Fitting an antibody to a PEP-utilising enzyme mobile domain

A surface that mixes greasy helical side chains with threonines, a histidine, glutamates and exposed loop backbone poses a chemical problem: a binder must cover the nonpolar patches without stranding the polar groups between them. Here that surface belongs to a PEP-utilising enzyme mobile domain-containing protein from Mycobacteriales, and the binder is an antibody Fv. All structures, and all judgments of whether binding rises, falls or holds, are computed rather than measured.

Target sequence: MTETWTPAGTGAFVSGTEPVEGTVVEIKTTEDVLPLFDDCPSDLIVLLHTSGGTILSPLFSDIKGVISTVGGKGSHVAILSREFGIPCVMGAELSDEALNGRHVRIETDGSVRVAG

Starting antibody: VH: QVQLVQSGAEVKKPGSSVKVSCKASGGTLSNYWISWVRQAPGQGLEWMGGIIAIIGFANYAQKFQGRVTITADESTSTAYMELSSLRSEDTAVYYCARGPIEDDFDLAGMDVWGQGTLVTVSS VL: AIRMTQSPSSVSASVGDRVTITCRASQGVYKFLAWYQQKPGRAPKLLISTASNLESGVPSRFSGGGSGRGFTLTISSLQLEDFATYYCQQYLEFPFTFGQGTKVEIK

In silico complex, binder last:
């Protein structure tokens, strides 16, 4: 079966060379980070509403992609993403659709699509 | 005026463990990360690891992975560092230090330091 | 881990001298760089964060500069209380790492 992709948003593609797919975990507070150290999805895409990244730095070898609704290519999380070669979209303007737990695709033009 | 007060000096034999405490006085560990930094005689500073106390997350330098355990008890505002399988090279002053956690999930520099705890490992 | 290298290892100077200490990172750390002062028998004291941000209570003769991989700490007019060892530290990513230190001694 061919999967259907719906536009979910767009931002600045500041890291990576290829598209990536994965399961979104939305991080709103520092407490949302802790479960990822115990049980990290194999296809993790992190959705942030901040531009800092120190707390996430131990996870970067396991993260497949990063989406942040703020910041740009000079932001801490973008810097870490480039160090680890991870697709990263910054300043994303997302649709009203809730993305937490959803399967998404980050395109190299900075578009984000969600699976139906 | 927060102060970090560490437990007293210890003399240990090779192969044993040491547990150093670090109590926040006049403040709390909440909203701070706590680092442990050691300094061997005549040597520089070496970061061992740290903990984000509010969520209980600890991260360790690779050199100490498997030998160091860092914990925090928010009810007593106390952090702990335990180093096992001690060797003579572990003789050092052990410092705890804290830094604020910034609103954007970044960690800041270590702005308050404990007085240090001398651990001597001798056979 | 990101290696931090300081130079010089030591410097002999007189009161009133301008002293510059260099810190170089093995990879870019942008502005996530702190400077500490340590006197013998004492805990380190934070002087500068974010490469150039002077901590409260630190004399204005101290200044920090640089970004990316190369950083400096400058003392514009050395005072007696400034004879100490100085460390840089990156805090971009775990594990955090220190430079090996620069000892500022009386000539």
């Amino acid at each position: 079966m061919t999967e259907t992709w719906t536009p979910a948003g767009t931002g600045a593609f500041v890291s990576g060379t290829e598209p990536v797919e994965g399961t979104v975990v939305e991080i709103k507070t520092t407490e949302d980070v802790l479960p990822l150290f115990d049980d990290c999805p194999s296809d993790l895409i992190v959705l942030l509403h901040t531009s800092g990244g120190t707390i996430l730095s131990p996870l970067f070898s396991d993260i497949k992609g990063v989406i942040s609704t703020v910041g740009g290519k000079g932001s801490h999380v973008a810097i870490l993403s480039r160090e680890f070669g991870i697709p990263c979209v910054m300043g994303a303007e997302l649709s009203d659709e809730a993305l937490n737990g959803r399967h998404v695709r980050i395109e190299t033009d900075g578009s984000v699509r969600v699976a139906g | 005026q927060v102060q970090l007060v560490q437990s007293g000096a210890e003399v240990k034999k090779p192969g044993s463990s040491v547990k150093v405490s670090c109590k926040a006085s006049g403040g709390t560990l909440s909203n701070y990360w706590i680092s442990w930094v050691r300094q061997a005689p005549g040597q520089g500073l070496e970061w061992m690891g740290g903990i984000i106390a509010i969520i209980g997350f600890a991260n360790y330098a690779q050199k100490f992975q498997g030998r160091v355990t860092i914990t925090a008890d928010e009810s007593t505002s106390t952090a702990y560092m335990e180093l096992s399988s001690l060797r003579s090279e572990d003789t050092a002053v052990y410092y705890c230090a804290r830094g604020p956690i910034e609103d954007d999930f970044d960690l800041a520099g270590m702005d308050v330091w404990g007085q240090g705890t001398l651990v001597t490992v001798s056979s | 881990a990101i290696r931090m290298t300081q130079s010089p290892s030591s410097v002999s100077a007189s009161v009133g001298d301008r002293v510059t200490i260099t810190c170089r990172a093995s990879q870019g750390v942008y502005k996530f760089l702190a400077w500490y002062q340590q006197k013998p028998g004492r805990a380190p004291k934070l002087l500068i964060s974010t490469a150039s941000n002077l901590e409260s209570g630190v004399p204005s003769r101290f200044s920090g500069g640089g970004s990316g991989r190369g950083f400096t700490l400058t003392i514009s007019s050395l005072q007696l209380e400034d004879f100490a060892t100085y460390y840089c530290q990156q805090y971009l990513e775990f594990p955090f790492t220190f430079g090996q230190g620069t000892k500022v001694e009386i000539k």

Antibody residues are marked VH or VL and numbered sequentially along each chain. Each variant is made from, and compared with, the best design so far, called the reference.

Q: Should VL Phe96 to Leu be avoided?

A: No, it greatly boosts predicted binding and becomes the reference. In CDR-L3, the ring rests on target Thr54, which leucine only grazes. Elsewhere, VH Phe57, Phe105 and Leu107 gain contact with target Leu34, Leu56 and Ile55, respectively. VH Phe57 leaves target Pro58, VH Phe105 leaves target Ile55, and VH Asp104 loses a backbone hydrogen bond to target Gly52. The smaller side chain may let the heavy chain settle more favorably.

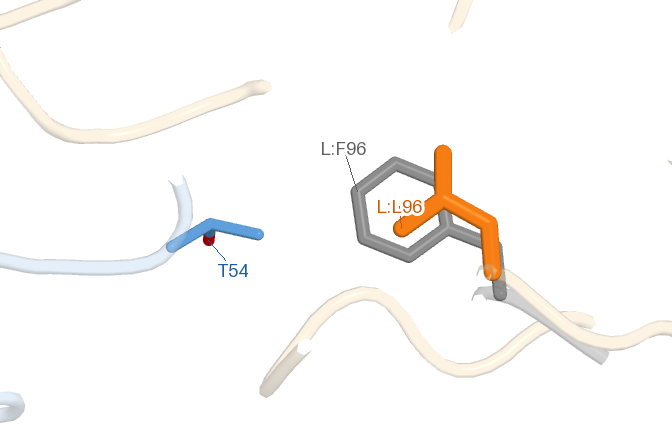
VL Phe96 to Leu, with the old side chain gray, the new one orange and target Thr54 blue. Each close-up shows one of several predicted models, with close polar atoms joined by dashes; only those that persist from model to model count as bonds in the text.

Q: Is this binder improved by VL Phe94 to Met?

A: It appears not; predicted binding worsens. Both side chains lie against target Thr54 and Pro58, with a backbone hydrogen bond to target Ser57, so the contacts do not explain the loss.

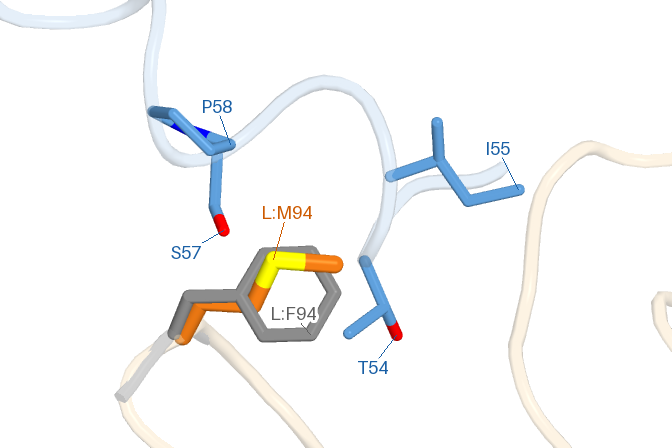
VL Phe94 to Met beside target Thr54, Ile55, Ser57 and Pro58.

Q: Does binding survive VH Ile52 to Leu, VH Ile101 to Thr, VL Leu92 to Val and VL Phe94 to Tyr intact?

A: No, it is predicted to weaken sharply. In the reference, both isoleucines touch target Ile55, VL Leu92 covers target His76, Ile79 and Leu80, and VL Phe94 meets target Thr54 and Pro58. Reshaping so much nonpolar contact may spoil the fit, but the variant cannot be placed reliably and no single mutation can be blamed.

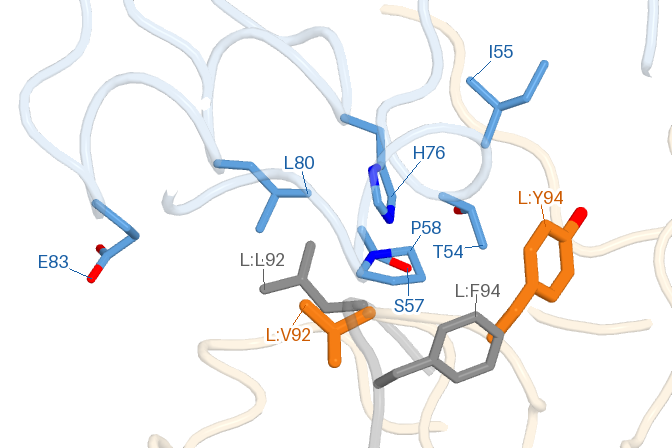
VL Leu92 to Val and Phe94 to Tyr near target Thr54, Pro58, His76 and Leu80.

Q: Rank VL Tyr91 to Pro against the reference: which binds more strongly?

A: The reference, by a wide computed margin. The backbone of VL Tyr91 hydrogen-bonds to target Thr54. Proline restricts backbone geometry and may distort CDR-L3, though there is no trustworthy model of this complex to confirm it.

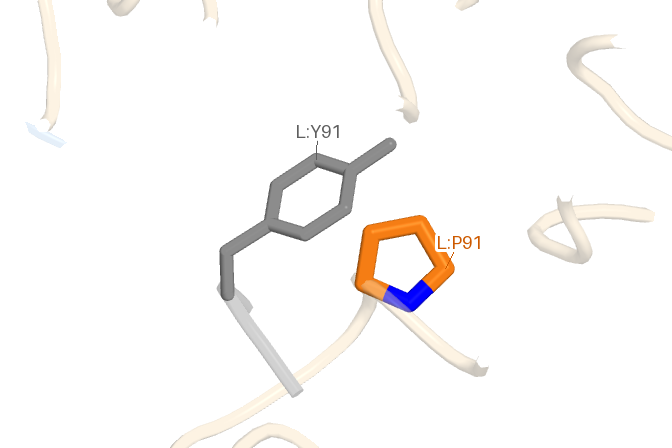
VL Tyr91 to Pro, with no target residue close enough to draw.

Q: Good or bad for binding: VH Phe57 to Glu, VH Asp103 to Glu, VH Asp104 to Leu and VL Tyr30 to Ser?

A: Very bad, the prediction says. In the reference, VH Phe57 sits on target Leu34 and Phe37, VL Tyr30 sits on target Ile79, and the aspartates only skim the surface. Putting a charge against a greasy patch is a plausible cause, but the mutations come together and the new binding geometry is uncertain.

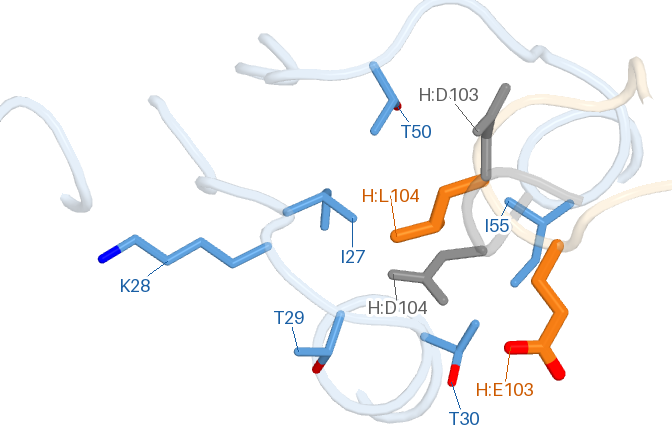
VH Asp103 to Glu and Asp104 to Leu near target Lys28, Thr30, Thr50 and Ile55.

Q: Should the combination of VL Leu92 to Phe, Glu93 to Met and Phe94 to Leu be avoided?

A: No, it boosts predicted binding, and all three are carried forward. VL Phe92 keeps leucine's contacts and also reaches target Glu83. VL Met93 removes a negative charge near that glutamate and lies against target Ser57 and Phe84, while VL Leu94 preserves the old contacts. VL Tyr30 takes over from VL Gln27 in hydrogen-bonding to target Glu83, and VH Phe105 regains target Ile55. Less repulsion and more nonpolar contact probably both help.

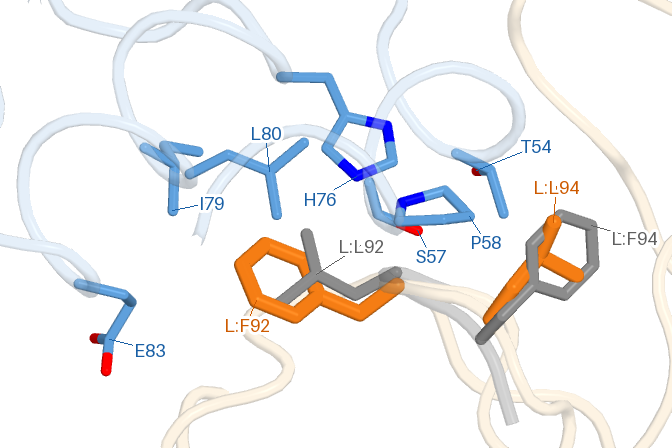
VL Leu92 to Phe and Phe94 to Leu among target Thr54, Pro58, His76, Ile79 and Glu83.

Q: Is this binder improved by VH Trp33 to Phe?

A: It appears not; predicted binding hardly changes, and the reference stays. Neither ring makes lasting contact with the target from this CDR-H1 position.

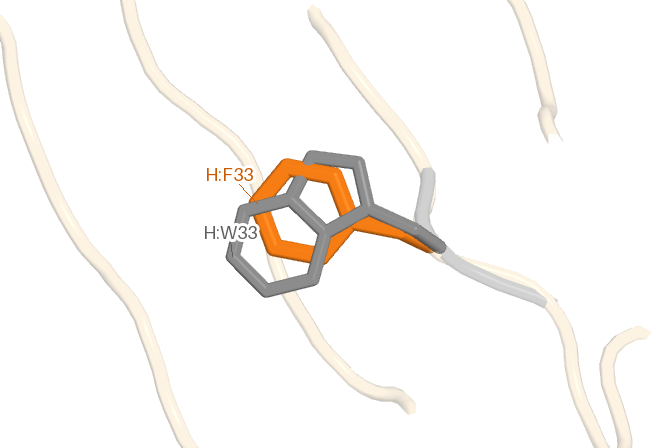
VH Trp33 to Phe, with no target residue within drawing range.

Q: Does binding survive VH Asp104 to Ser, VH Leu107 to Gly and VL Tyr30 to Pro intact?

A: No, modelled binding weakens greatly. VH Ser104 gains a backbone hydrogen bond to target Gly52, but glycine gives up leucine's hold on target Thr54 and Ile55. VL Pro30 keeps target Ile79 and loses Glu83. VH Phe105 also loses target Leu56 and its backbone bond to target Thr54, suggesting that CDR-H3 sits less snugly.

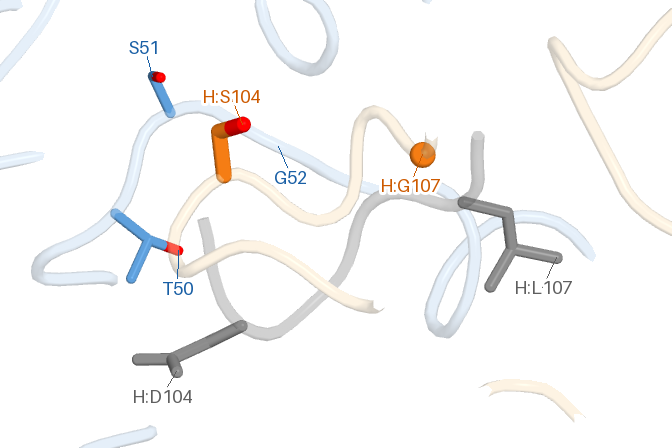
VH Asp104 to Ser and Leu107 to Gly near target Thr50, Ser51 and Gly52, with the old binder laid onto the new pose.

Q: Which binds more strongly, the reference or a variant with VH Leu107 to Phe, VL Tyr30 to Ser, VL Phe32 to Val and VL Tyr91 to Trp?

A: The reference is predicted to be far stronger. Despite its size, VH Phe107 fails to hold target Thr54 and Ile55, and neighboring CDR-H3 contacts slip. VL Ser30 loses target Glu83 and scarcely reaches Ile79. VL Val32 still touches target His76, and VL Trp91 keeps the backbone bond to target Thr54. The lost contacts point to VH 107 and VL 30 without separating them.

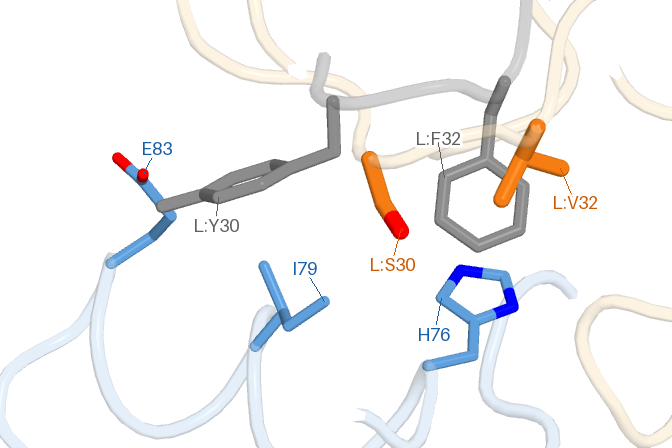
VL Tyr30 to Ser and Phe32 to Val beside target His76, Ile79 and Glu83.

Q: Good or bad for binding: VL Met93 to Ser?

A: Bad, as computed. Methionine reaches target Ser57 and Phe84, whereas serine only brushes target Thr54, Ser57 and Leu80. Both are uncharged, so methionine's long nonpolar side chain seems to offer something beyond removing glutamate's charge.

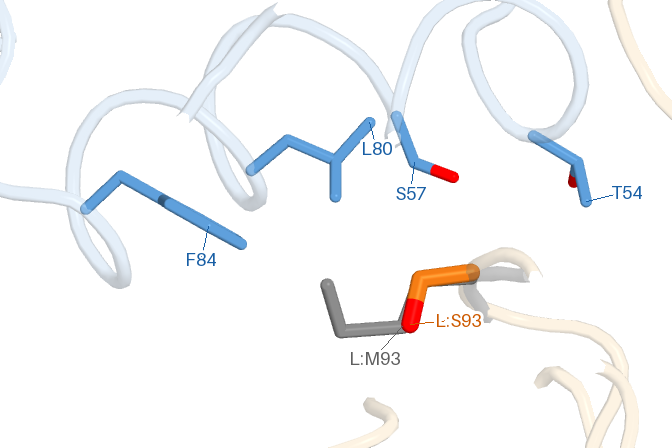
VL Met93 to Ser among target Thr54, Ser57, Leu80 and Phe84.

Q: Should VL Asn53 to Arg be avoided?

A: Not necessarily; it is predicted to be neutral, and is not kept. This CDR-L2 position has no stable partner on the target with either residue.

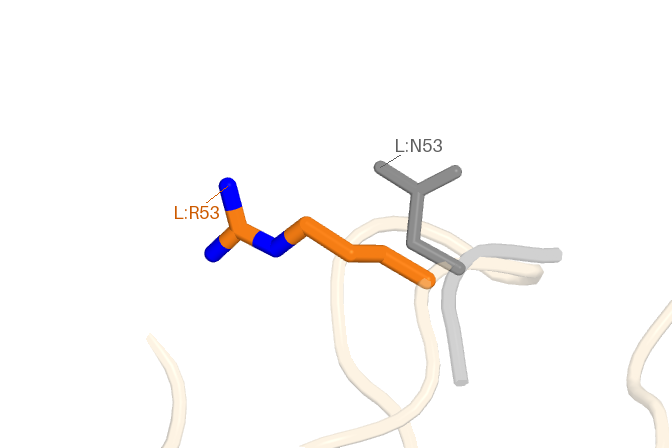
VL Asn53 to Arg, with no target residue near enough to show.

Q: Is this binder improved by VH Asp104 to Gln, VH Phe105 to Leu and VL Phe92 to Trp?

A: It appears not; expected binding is about the same, so the reference stands. VH Gln104 adds hydrogen bonds to target Lys28 and Thr30. VH Leu105 keeps its backbone bonds but trades target Ile27, Thr29, Thr30 and Val33 for Leu48 and Gly52. VL Trp92 gains a backbone bond to target Thr54 and loses Glu83. The gains and losses may cancel.

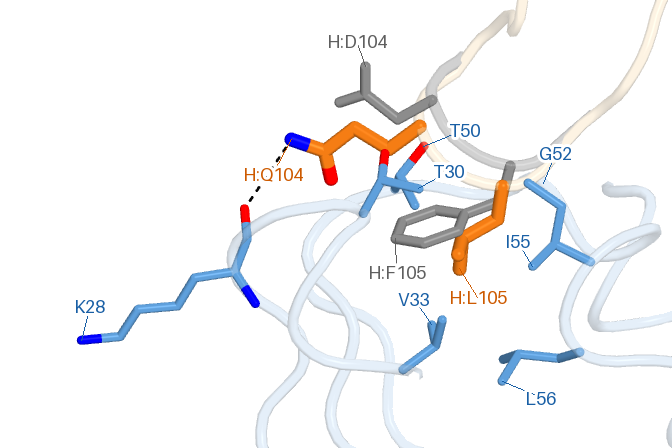
VH Asp104 to Gln and Phe105 to Leu near target Lys28, Thr30, Thr50, Ile55 and Leu56.

Q: Does binding survive VL Tyr91 to Asn intact?

A: Yes, essentially intact in the prediction, though the mutation is not kept. The backbone bond to target Thr54 persists, while VH Phe105 loses target Val33 and VH Asp106 loses target Gly52 and a hydrogen bond to Thr54. Taken with the proline result, this suggests that backbone shape matters more here than the ring.

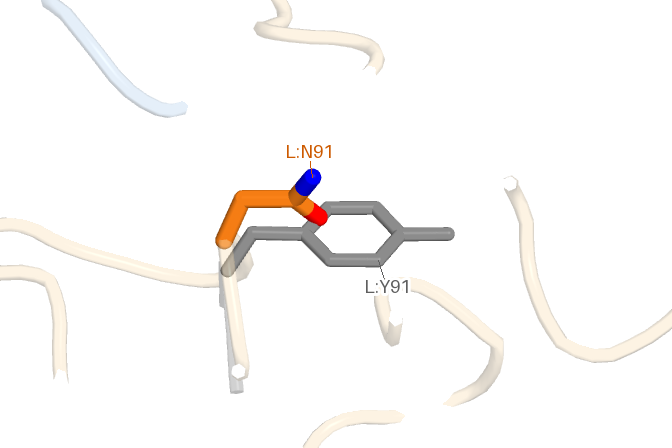
VL Tyr91 to Asn, with no target residue close enough to appear.

Q: Rank VH Trp33 to Phe, VH Ile54 to Thr, VL Tyr30 to Met and VL Lys31 to Asp, together, against the reference: which binds more strongly?

A: The variant is predicted to be stronger and becomes the reference. VL Met30 gives up tyrosine's hydrogen bond to target Glu83, keeps Ile79 and adds His76. The other mutated positions have no persistent target contact before or after. VL Phe92 gains a backbone bond to target Thr54, while CDR-H3 sheds some packing against target Val33, Ile55 and His76. VH Trp33 to Phe is neutral alone, but the source of the gain is not isolated.

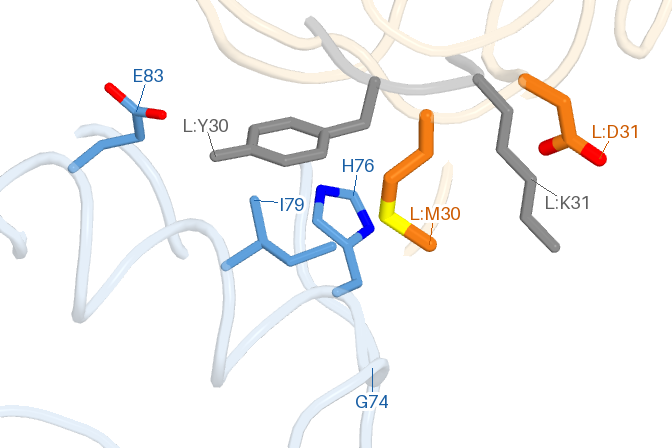
VL Tyr30 to Met and Lys31 to Asp near target Gly74, His76, Ile79 and Glu83.

Q: Good or bad for binding: VH Phe105 to Leu on its own?

A: Neither, by prediction, so phenylalanine stays. Leucine loses target Ile27, Thr29 and Thr50 but retains Thr30, Leu56 and the backbone bonds to Thr54 and Ile55. New contacts from VH Asp104 to target Thr50 and Gly52, and from VH Asp106 to target His76, may compensate.

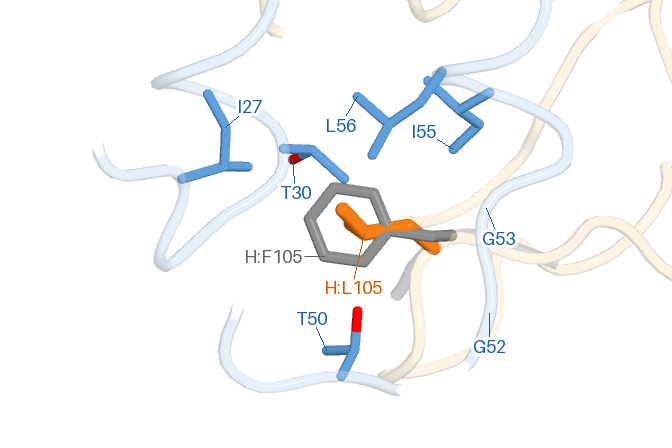
VH Phe105 to Leu among target Ile27, Thr30, Thr50, Ile55 and Leu56.

The best design overall carries VH Phe33 and Thr54 with VL Met30, Asp31, Phe92, Met93, Leu94 and Leu96. Its interface is modelled with confidence, and it is predicted to bind far better than the start.

Final sequence: VH: QVQLVQSGAEVKKPGSSVKVSCKASGGTLSNYFISWVRQAPGQGLEWMGGIIATIGFANYAQKFQGRVTITADESTSTAYMELSSLRSEDTAVYYCARGPIEDDFDLAGMDVWGQGTLVTVSS VL: AIRMTQSPSSVSASVGDRVTITCRASQGVMDFLAWYQQKPGRAPKLLISTASNLESGVPSRFSGGGSGRGFTLTISSLQLEDFATYYCQQYFMLPLTFGQGTKVEIK

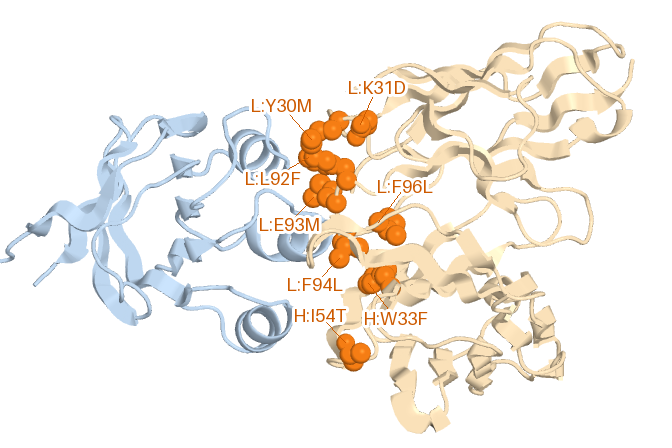
The final complex, with the target pale blue, the antibody pale orange and side chains that differ from the start as orange spheres.

The predictions favor a hydrogen-bonded center surrounded by nonpolar side chains. At the center, VH Asp106, never varied here, bonds to target Gly53, Thr54 and His76, and the backbones of VH 105, VL 91 and VL 92 also engage target Thr54. VH 105 accepts phenylalanine or leucine. Around them, VH Ile52, Ile101 and Leu107 cover target Ile55, and VH Phe57 covers target Leu34 and Phe37.

On the light chain, the predictions favor leucine over phenylalanine at VL 96 and a long, uncharged side chain at VL 93, near target Glu83 and Phe84. Methionine at VL 30 and phenylalanine at VL 92, both against target His76 and Ile79, do well in combinations, as does leucine at VL 94. The predictions argue against proline at VL 91, serine at VL 93 and methionine at VL 94. With less certainty, since these mutations come only in groups, they also discourage a negative charge at VH 57, glycine or phenylalanine at VH 107, and serine or proline at VL 30.